Designing a minibinder for a Nocardioides cold shock protein

The target is a CspA family cold shock protein from Nocardioides, or possibly one domain of it. Its binding site centres on strands bearing aromatic side chains, with charged residues among them and in the neighbouring loops.

Target sequence: MDKDLDVRRPDLDGVERFGTVRWFKQEKGYGRITADDGEVLFVHFSDIKGAGYRVLDEGQRVRFVWRGGVADHGRHHAEDVHIID

Starting binder, 93 residues: MSVKERARREVERVRRETRRELERLLRAGDRAGVYRLIEEYGRKLEEIASKVPDREFMKDVADENVGQVIRMSPSWAARALFFMLEELFGEVQ

This is the structural model for those sequences.
């Protein structure tokens, strides 16, 4: 009902997607994931799932939920990130 | 002290000040205040960076310092900080 987001891909919001970790800096707690369609997404350590995991490594395969960024003007990011390799 | 050394020290000072205010605003639940703080943080970083002719150096210094604030931030604020950093310096790593 409400479209309060400046999201260009509303059909993807909340959809499970797959990608590869582009880079992740443990000391900063964030990184980037390249989705399989080529989109590069922000990932914060608090959005990584799994016991004890707060870190990703370049080249790891992940599944995640795509978000178009509520209240951050359509800034795309990955949530519920799981390492699958 | 060199221009680069002075800029690094200024960036570190601004980081510490911003962190303190961010913690206060987050504790107060003042989300609008956090977004305003991040905008102000970006203006301060741009002002410092404008004094140093080596933009790549300033990108690295800013990335290191903003990253420390991102690490202690909730996801929504971390995204705003990261966006601010990318707007100033382009894609960081």
């Amino acid at each position: 009902m409400d479209k309060d987001l400046d999201v260009r891909r509303p059909d993807l919001d909340g959809v499970e997607r797959f990608g590869t970790v582009r880079w992740f800096k443990q000391e900063k707690g964030y990184g980037r994931i390249t989705a399989d369609d080529g989109e590069v997404l922000f990932v914060h350590f608090s959005d990584i799932k799994g016991a004890g995991y707060r870190v990703l490594d370049e080249g790891q395969r992940v599944r995640f939920v795509w978000r178009g960024g509520v209240a951050d003007h359509g800034r795309h990011h990955a949530e519920d990130v799981h390492i699958i390799d | 002290m060199s221009v680069k050394e002075r800029a690094r020290r200024e960036v570190e000072r601004v980081r510490r000040e911003t962190r303190r205010e961010l913690e206060r605003l987050l504790r107060a639940g003042d989300r609008a205040g956090v977004y305003r703080l991040i905008e102000e943080y970006g203006r301060k970083l741009e002002e410092i960076a404008s004094k140093v002719p080596d933009r790549e150096f300033m990108k690295d210094v800013a990335d290191e310092n903003v990253g420390q604030v991102i690490r202690m931030s909730p996801s929504w604020a971390a995204r705003a900080l990261f966006f601010m950093l990318e707007e100033l310096f382009g894609e960081v790593q």

Every structure and binding effect described here is computed, and only experiments could confirm them. All changes are in the binder. Each design is made from the running best, initially the starting binder, and compared with it.

1. What do p.Ile70Val and p.Arg79Glu do together? Predicted affinity stays about level, and neither is kept. In helix 3, valine preserves isoleucine's contact with target Tyr30 and its backbone hydrogen bond to target His44. In helix 4, glutamate loses arginine's salt bridge to target Asp72 but still lies against target Phe42 and His77. A new hydrogen bond to the backbone of target His76 may help offset the loss.

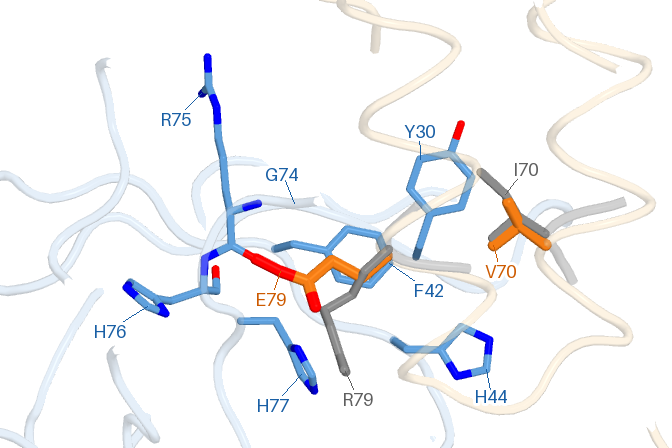
Changes p.Ile70Val and p.Arg79Glu near target Tyr30, Phe42, His44 and His77, with old side chains gray, new ones orange and target residues blue. These views use one predicted model apiece and draw its polar contacts as dashes; some don't hold up in repeat predictions, and the text doesn't count them.

2. How does p.Glu87Asp fare in helix 4? It is predicted to be neutral and is set aside. Glutamate has no stable target partner here, and the shorter aspartate only grazes target Arg75.

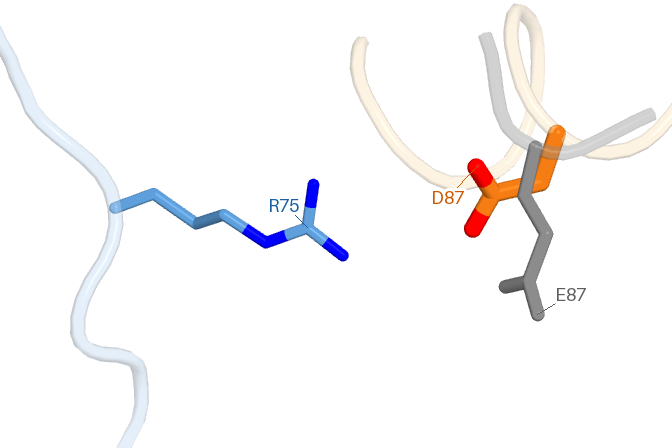
Change p.Glu87Asp beside target Arg75.

3. What follows from p.Phe82Arg with p.Glu86Ile? Predicted affinity falls sharply. In helix 4 of the running best, Phe82 rests against target Tyr30, Arg32 and Phe42, while binder Glu86 pairs with that arginine. The variant cannot be placed reliably on the target. Adding a positive charge near target Arg32 while removing its acidic partner is a plausible cause, though the two effects cannot be separated.

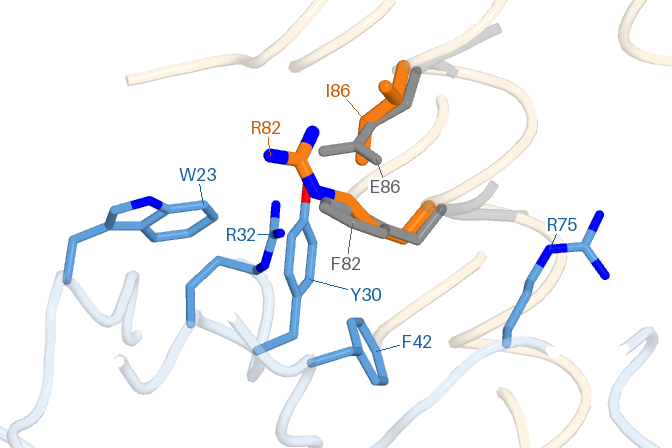
Changes p.Phe82Arg and p.Glu86Ile with target Trp23, Tyr30, Arg32 and Phe42.

4. Does p.Ser75Asn matter in helix 4? The design is predicted to bind about as well and is not adopted. Asparagine, also small and polar, maintains serine's hydrogen bond to target Asp47 and adds contact with target His44.

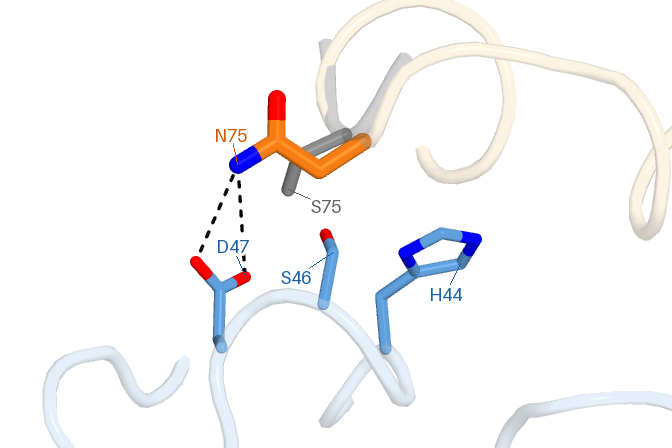
Change p.Ser75Asn near target His44, Ser46 and Asp47.

5. What happens with p.Ala78Leu and p.Arg79Tyr? The pair comes out far behind in the prediction. In helix 4, Ala78 originally sits against target His44, and binder Arg79 bonds to target Asp72 and His77. The variant has no dependable bound model, so crowding by leucine and loss of arginine's charge remain conjectures.

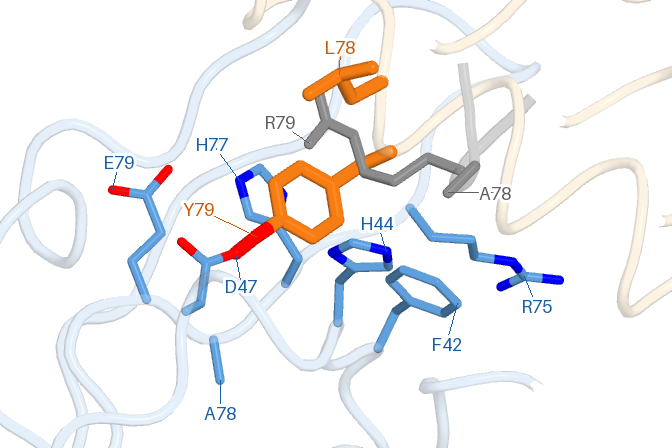
Changes p.Ala78Leu and p.Arg79Tyr with target Phe42, His44 and His77.

6. What is the effect of p.Glu91Asp in the binder's terminal loop? Predicted affinity hardly moves, so glutamate stays. The shorter acid forms a salt bridge with target Arg32 instead of Arg22, apparently an even exchange.

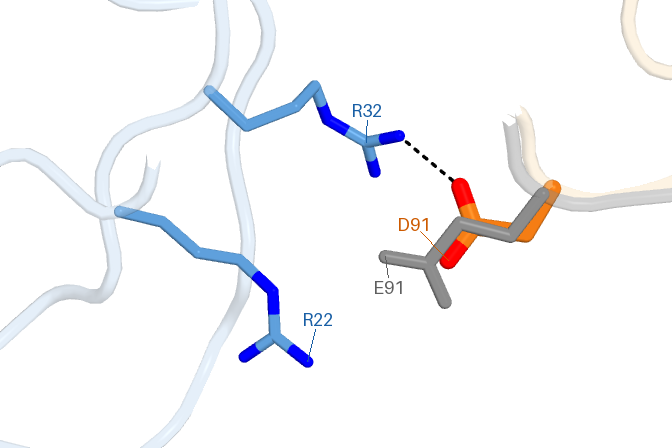
Change p.Glu91Asp with target Arg22 and Arg32.

7. How does p.Ser75Tyr compare? It is predicted to be strongly deleterious. Serine hydrogen-bonds to target Asp47, whereas the tyrosine design's placement is uncertain. Since asparagine is tolerated, the likely difficulty is fitting a bulky ring into this polar spot.

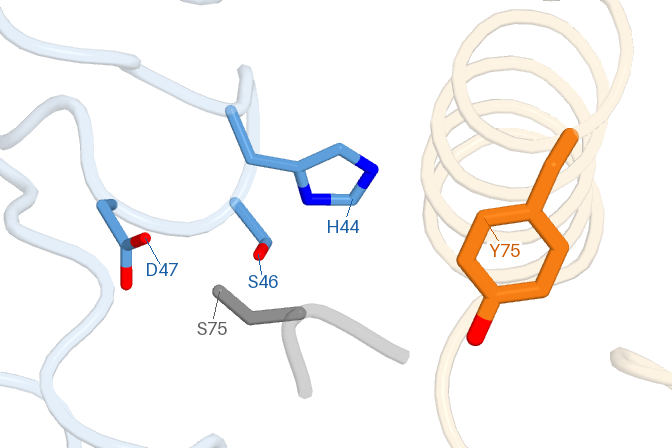
Change p.Ser75Tyr laid onto the earlier design's pose, near target His44, Ser46 and Asp47.

8. What does p.Gln68Glu do in helix 3? It is predicted to be neutral and is not retained. Neither side chain consistently reaches the target, leaving the added charge without a partner there.

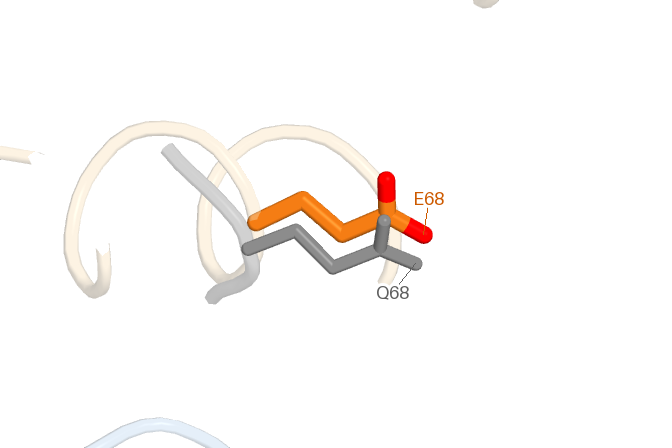
Change p.Gln68Glu, with no target residue near enough to draw.

9. What comes of p.Ile70Leu with p.Phe83Ser? The design roughly ties in the prediction, and the running best stands. Leucine preserves the contact with target Tyr30 and the backbone bond to target His44. In helix 4, serine still touches target Arg75 and adds a hydrogen bond to it, perhaps compensating for the missing ring.

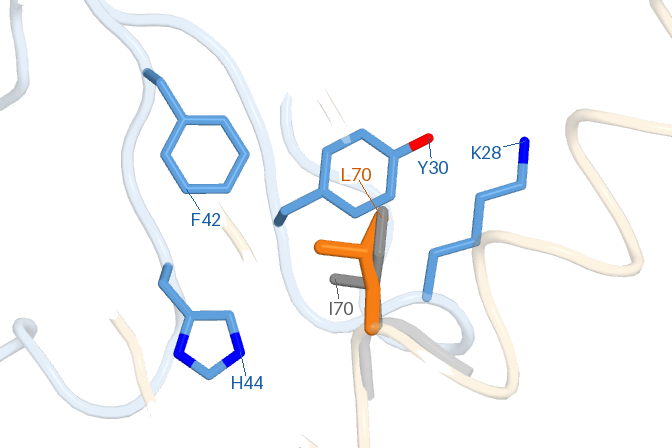
Change p.Ile70Leu among target Lys28, Tyr30, Phe42 and His44.

10. How does the binder respond to p.Phe82Leu? Predicted affinity is about the same, and phenylalanine stays. Leucine reaches target Tyr30 and Phe42 but no longer Arg32. Meanwhile, target Arg75 trades contact with binder Phe83 for a salt bridge with binder Glu86. Hydrophobic bulk may therefore suffice at position 82, even without a ring.

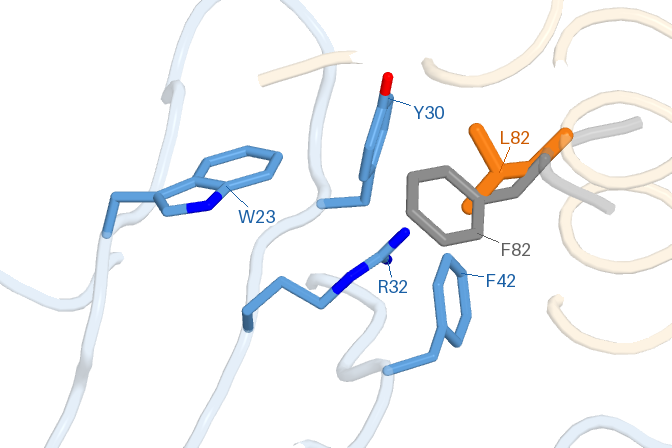
Change p.Phe82Leu among target Trp23, Tyr30, Arg32 and Phe42.

11. Does p.Leu85Ile make a difference in helix 4? It is predicted to be neutral and is left out. Leucine only brushes target Tyr30, so little seems to be lost when isoleucine makes no lasting contact.

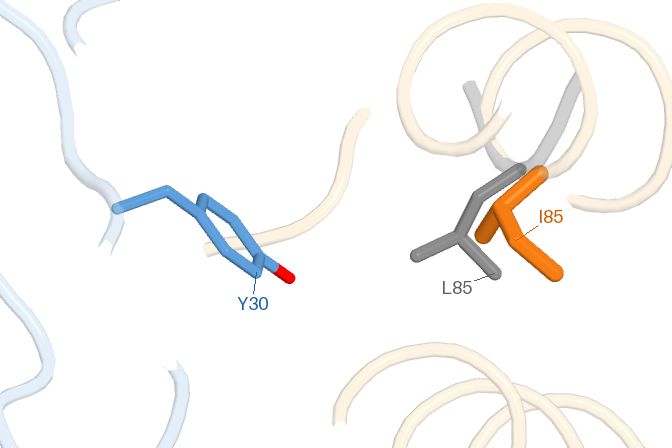
Change p.Leu85Ile beside target Tyr30.

12. What results from p.Glu64Asp with p.Ala78Gly? Predicted affinity rises, and both changes enter the running best. In helix 3, position 64 gives up a marginal contact with target Lys28, while neighbouring binder Asp63 settles against that lysine. Alanine's contact with target His44 gives way to glycine's faint contacts with target Phe42 and His44. Removing the methyl group might let helix 4 seat differently, but the contacts do not clearly explain the gain or assign it to either change.

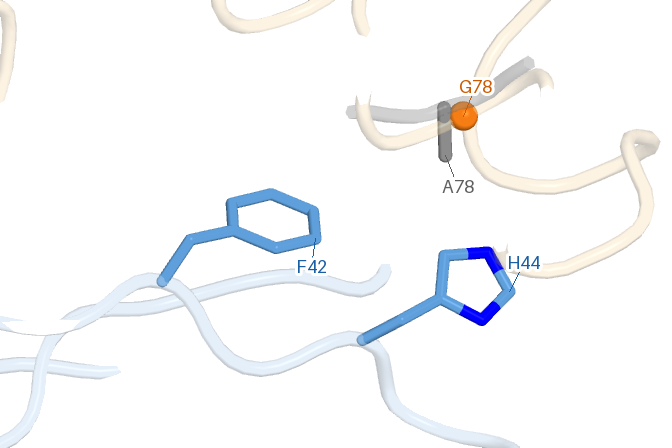
Change p.Ala78Gly near target Phe42 and His44.

13. How do p.Arg79Tyr and p.Phe82Tyr fare together? The design is predicted to bind worse. Binder Tyr79 hydrogen-bonds to the backbone of target Arg75 but lacks arginine's salt bridge to target Asp72 and hydrogen bond to target His77. Binder Tyr82 gains contact with target Trp23 and a hydrogen bond to target Arg32. The losses may outweigh these additions, although design 1 shows that the salt bridge can be spared in some settings.

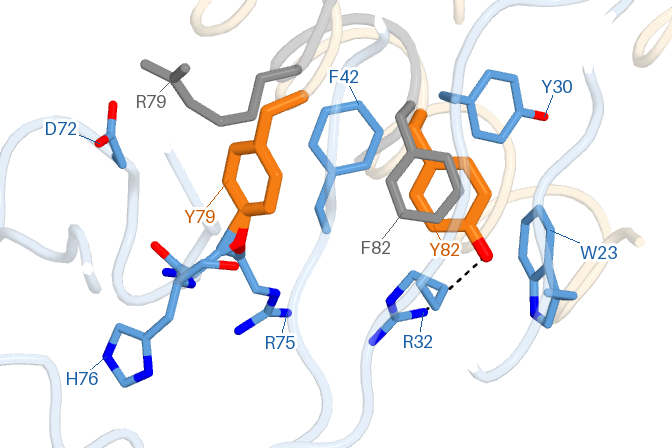
Changes p.Arg79Tyr and p.Phe82Tyr with target Trp23, Arg32, Phe42, Asp72 and Arg75.

14. What does p.Phe83Arg bring? Predicted affinity is essentially unchanged, and the change is dropped. Phenylalanine lies against target Phe42 and Arg75, while arginine keeps only the latter contact and brings like charges together. Its tolerance, like serine's earlier, suggests a permissive position.

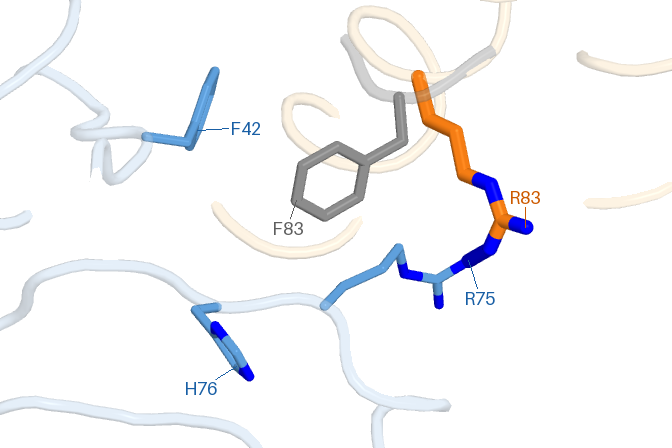
Change p.Phe83Arg near target Phe42, Arg75 and His76.

15. What happens with p.Asp63Val in helix 3? Predicted affinity is much higher, making this the running best. Valine still rests against target Lys28 but gives up aspartate's salt bridge to it and hydrogen bond to target Tyr30. Binder Gln93 now contacts target Trp23 and makes a backbone hydrogen bond to target Tyr30. Aspartate's bonds may not repay the cost of stripping water from its charge, whereas valine can meet lysine's hydrocarbon stem without that cost.

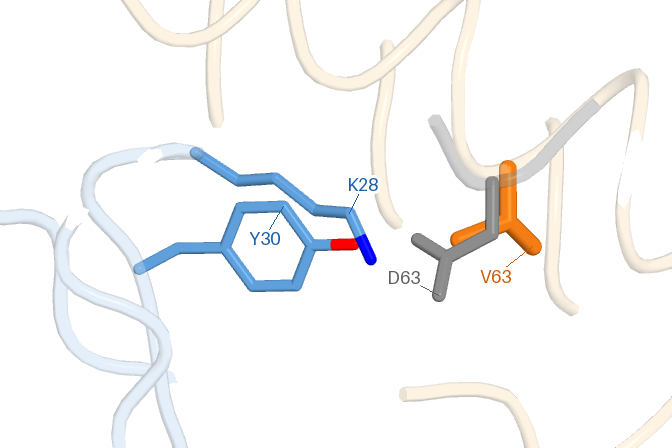
Change p.Asp63Val beside target Lys28 and Tyr30.

16. Where do p.Ser73Gln and p.Arg79Leu leave the design? It comes out far behind in the prediction. Loop position 73 keeps its backbone hydrogen bond to target His44. Leucine still meets target Phe42 and His77 but cannot reproduce arginine's polar bonds to target Asp72 and His77. Binder Val63 also loses target Lys28, and binder Gln93 its bond to target Tyr30, suggesting a wider shift that either change could cause.

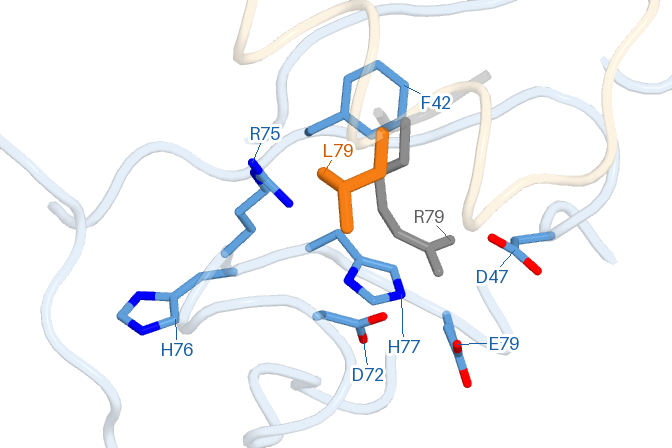
Change p.Arg79Leu among target Phe42, Asp72, Arg75 and His77.

17. What is the effect of p.Arg71Gln with p.Gln93Asp? Predicted affinity falls steeply. In helix 3, arginine spans target Lys28 and Phe45, while glutamine reaches only the lysine. At the binder's end, aspartate merely skims target Arg22, Trp23 and Lys25, and the backbone bond to target Tyr30 disappears. Binder Val63 again loses target Lys28. Both replacements are shorter, so lost reach may matter at either position.

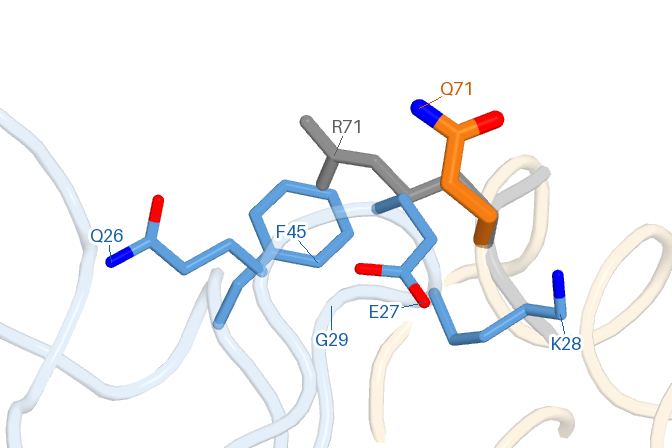
Change p.Arg71Gln near target Glu27, Lys28 and Phe45.

18. How does p.Glu87Asp fare on the present running best? It is predicted to be beneficial and is carried forward. Unlike in design 2, binder Glu87 already forms a salt bridge with target Arg75. Aspartate preserves it, and binder Phe83 gains contact with target Asp72. The shorter acid may favor a closer fit once that bridge exists, which would account for its earlier neutrality.

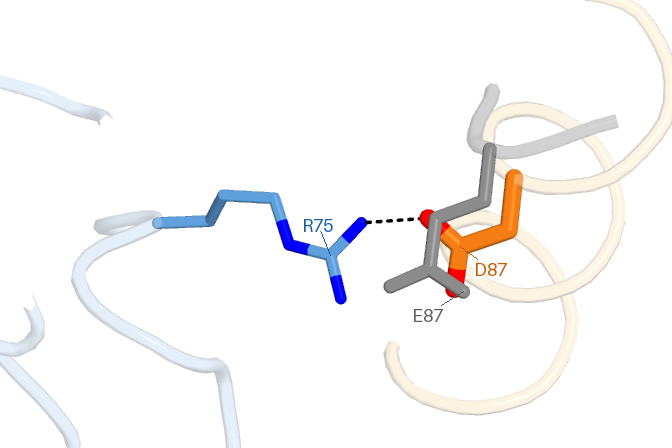
Change p.Glu87Asp with target Arg75.

19. What does p.Glu91Arg do? Predicted affinity is lower. The salt bridge to target Arg22 becomes a meeting of positive charges, and binder Gln93 loses contact with target Lys25 and backbone bonds to target Lys28 and Tyr30. Repulsion probably displaces the terminal loop, consistent with aspartate being tolerated here.

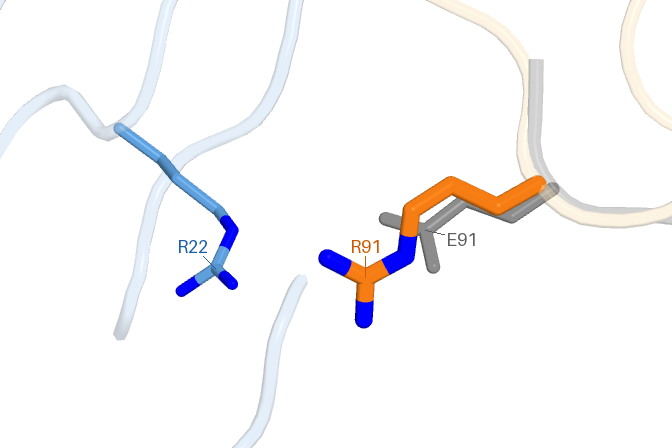
Change p.Glu91Arg beside target Arg22.

The overall best is design 18, carrying p.Asp63Val, p.Glu64Asp, p.Ala78Gly and p.Glu87Asp. It is predicted to bind far better than the starting binder, with a confidently modelled interface.

Final sequence: MSVKERARREVERVRRETRRELERLLRAGDRAGVYRLIEEYGRKLEEIASKVPDREFMKDVAVDNVGQVIRMSPSWAGRALFFMLEDLFGEVQ

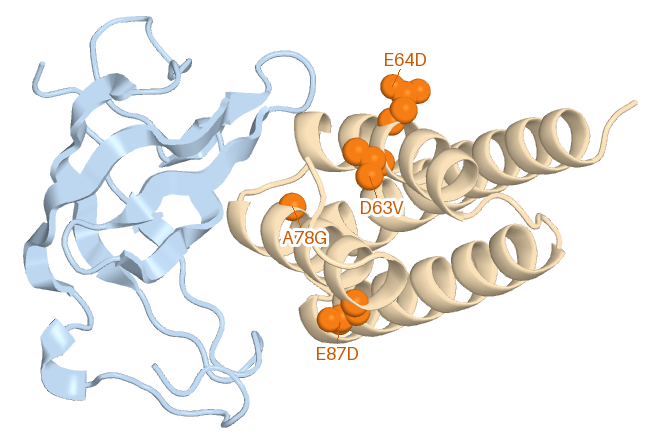
The whole final complex, with the target pale blue, the binder pale orange and side chains that differ from the start as orange spheres.

The predictions favor a binder that covers the target's aromatic patch with hydrophobic side chains: an aliphatic residue at 70 against target Tyr30, and phenylalanine or leucine at 82 against target Tyr30 and Phe42. At binder position 63 they strongly prefer valine to aspartate, despite the adjacent target Lys28. Near target His44 and Asp47 they favor small binder residues, with serine or asparagine at 75 and glycine at 78, although glycine's advantage is seen only together with binder Asp64.

Around this centre, the favored binder offers Glu86, Asp87 and Glu91 to target Arg32, Arg75 and Arg22, respectively. It also keeps its long polar Arg71, Arg79 and Gln93, though the evidence for these comes from paired changes. Binder positions 68, 83 and 85 appear more forgiving. The predictions argue against a bulky ring at 75, a positive charge at 91, arginine at 82 combined with loss of the acid at 86, and the tested combinations that put tyrosine or leucine at 79.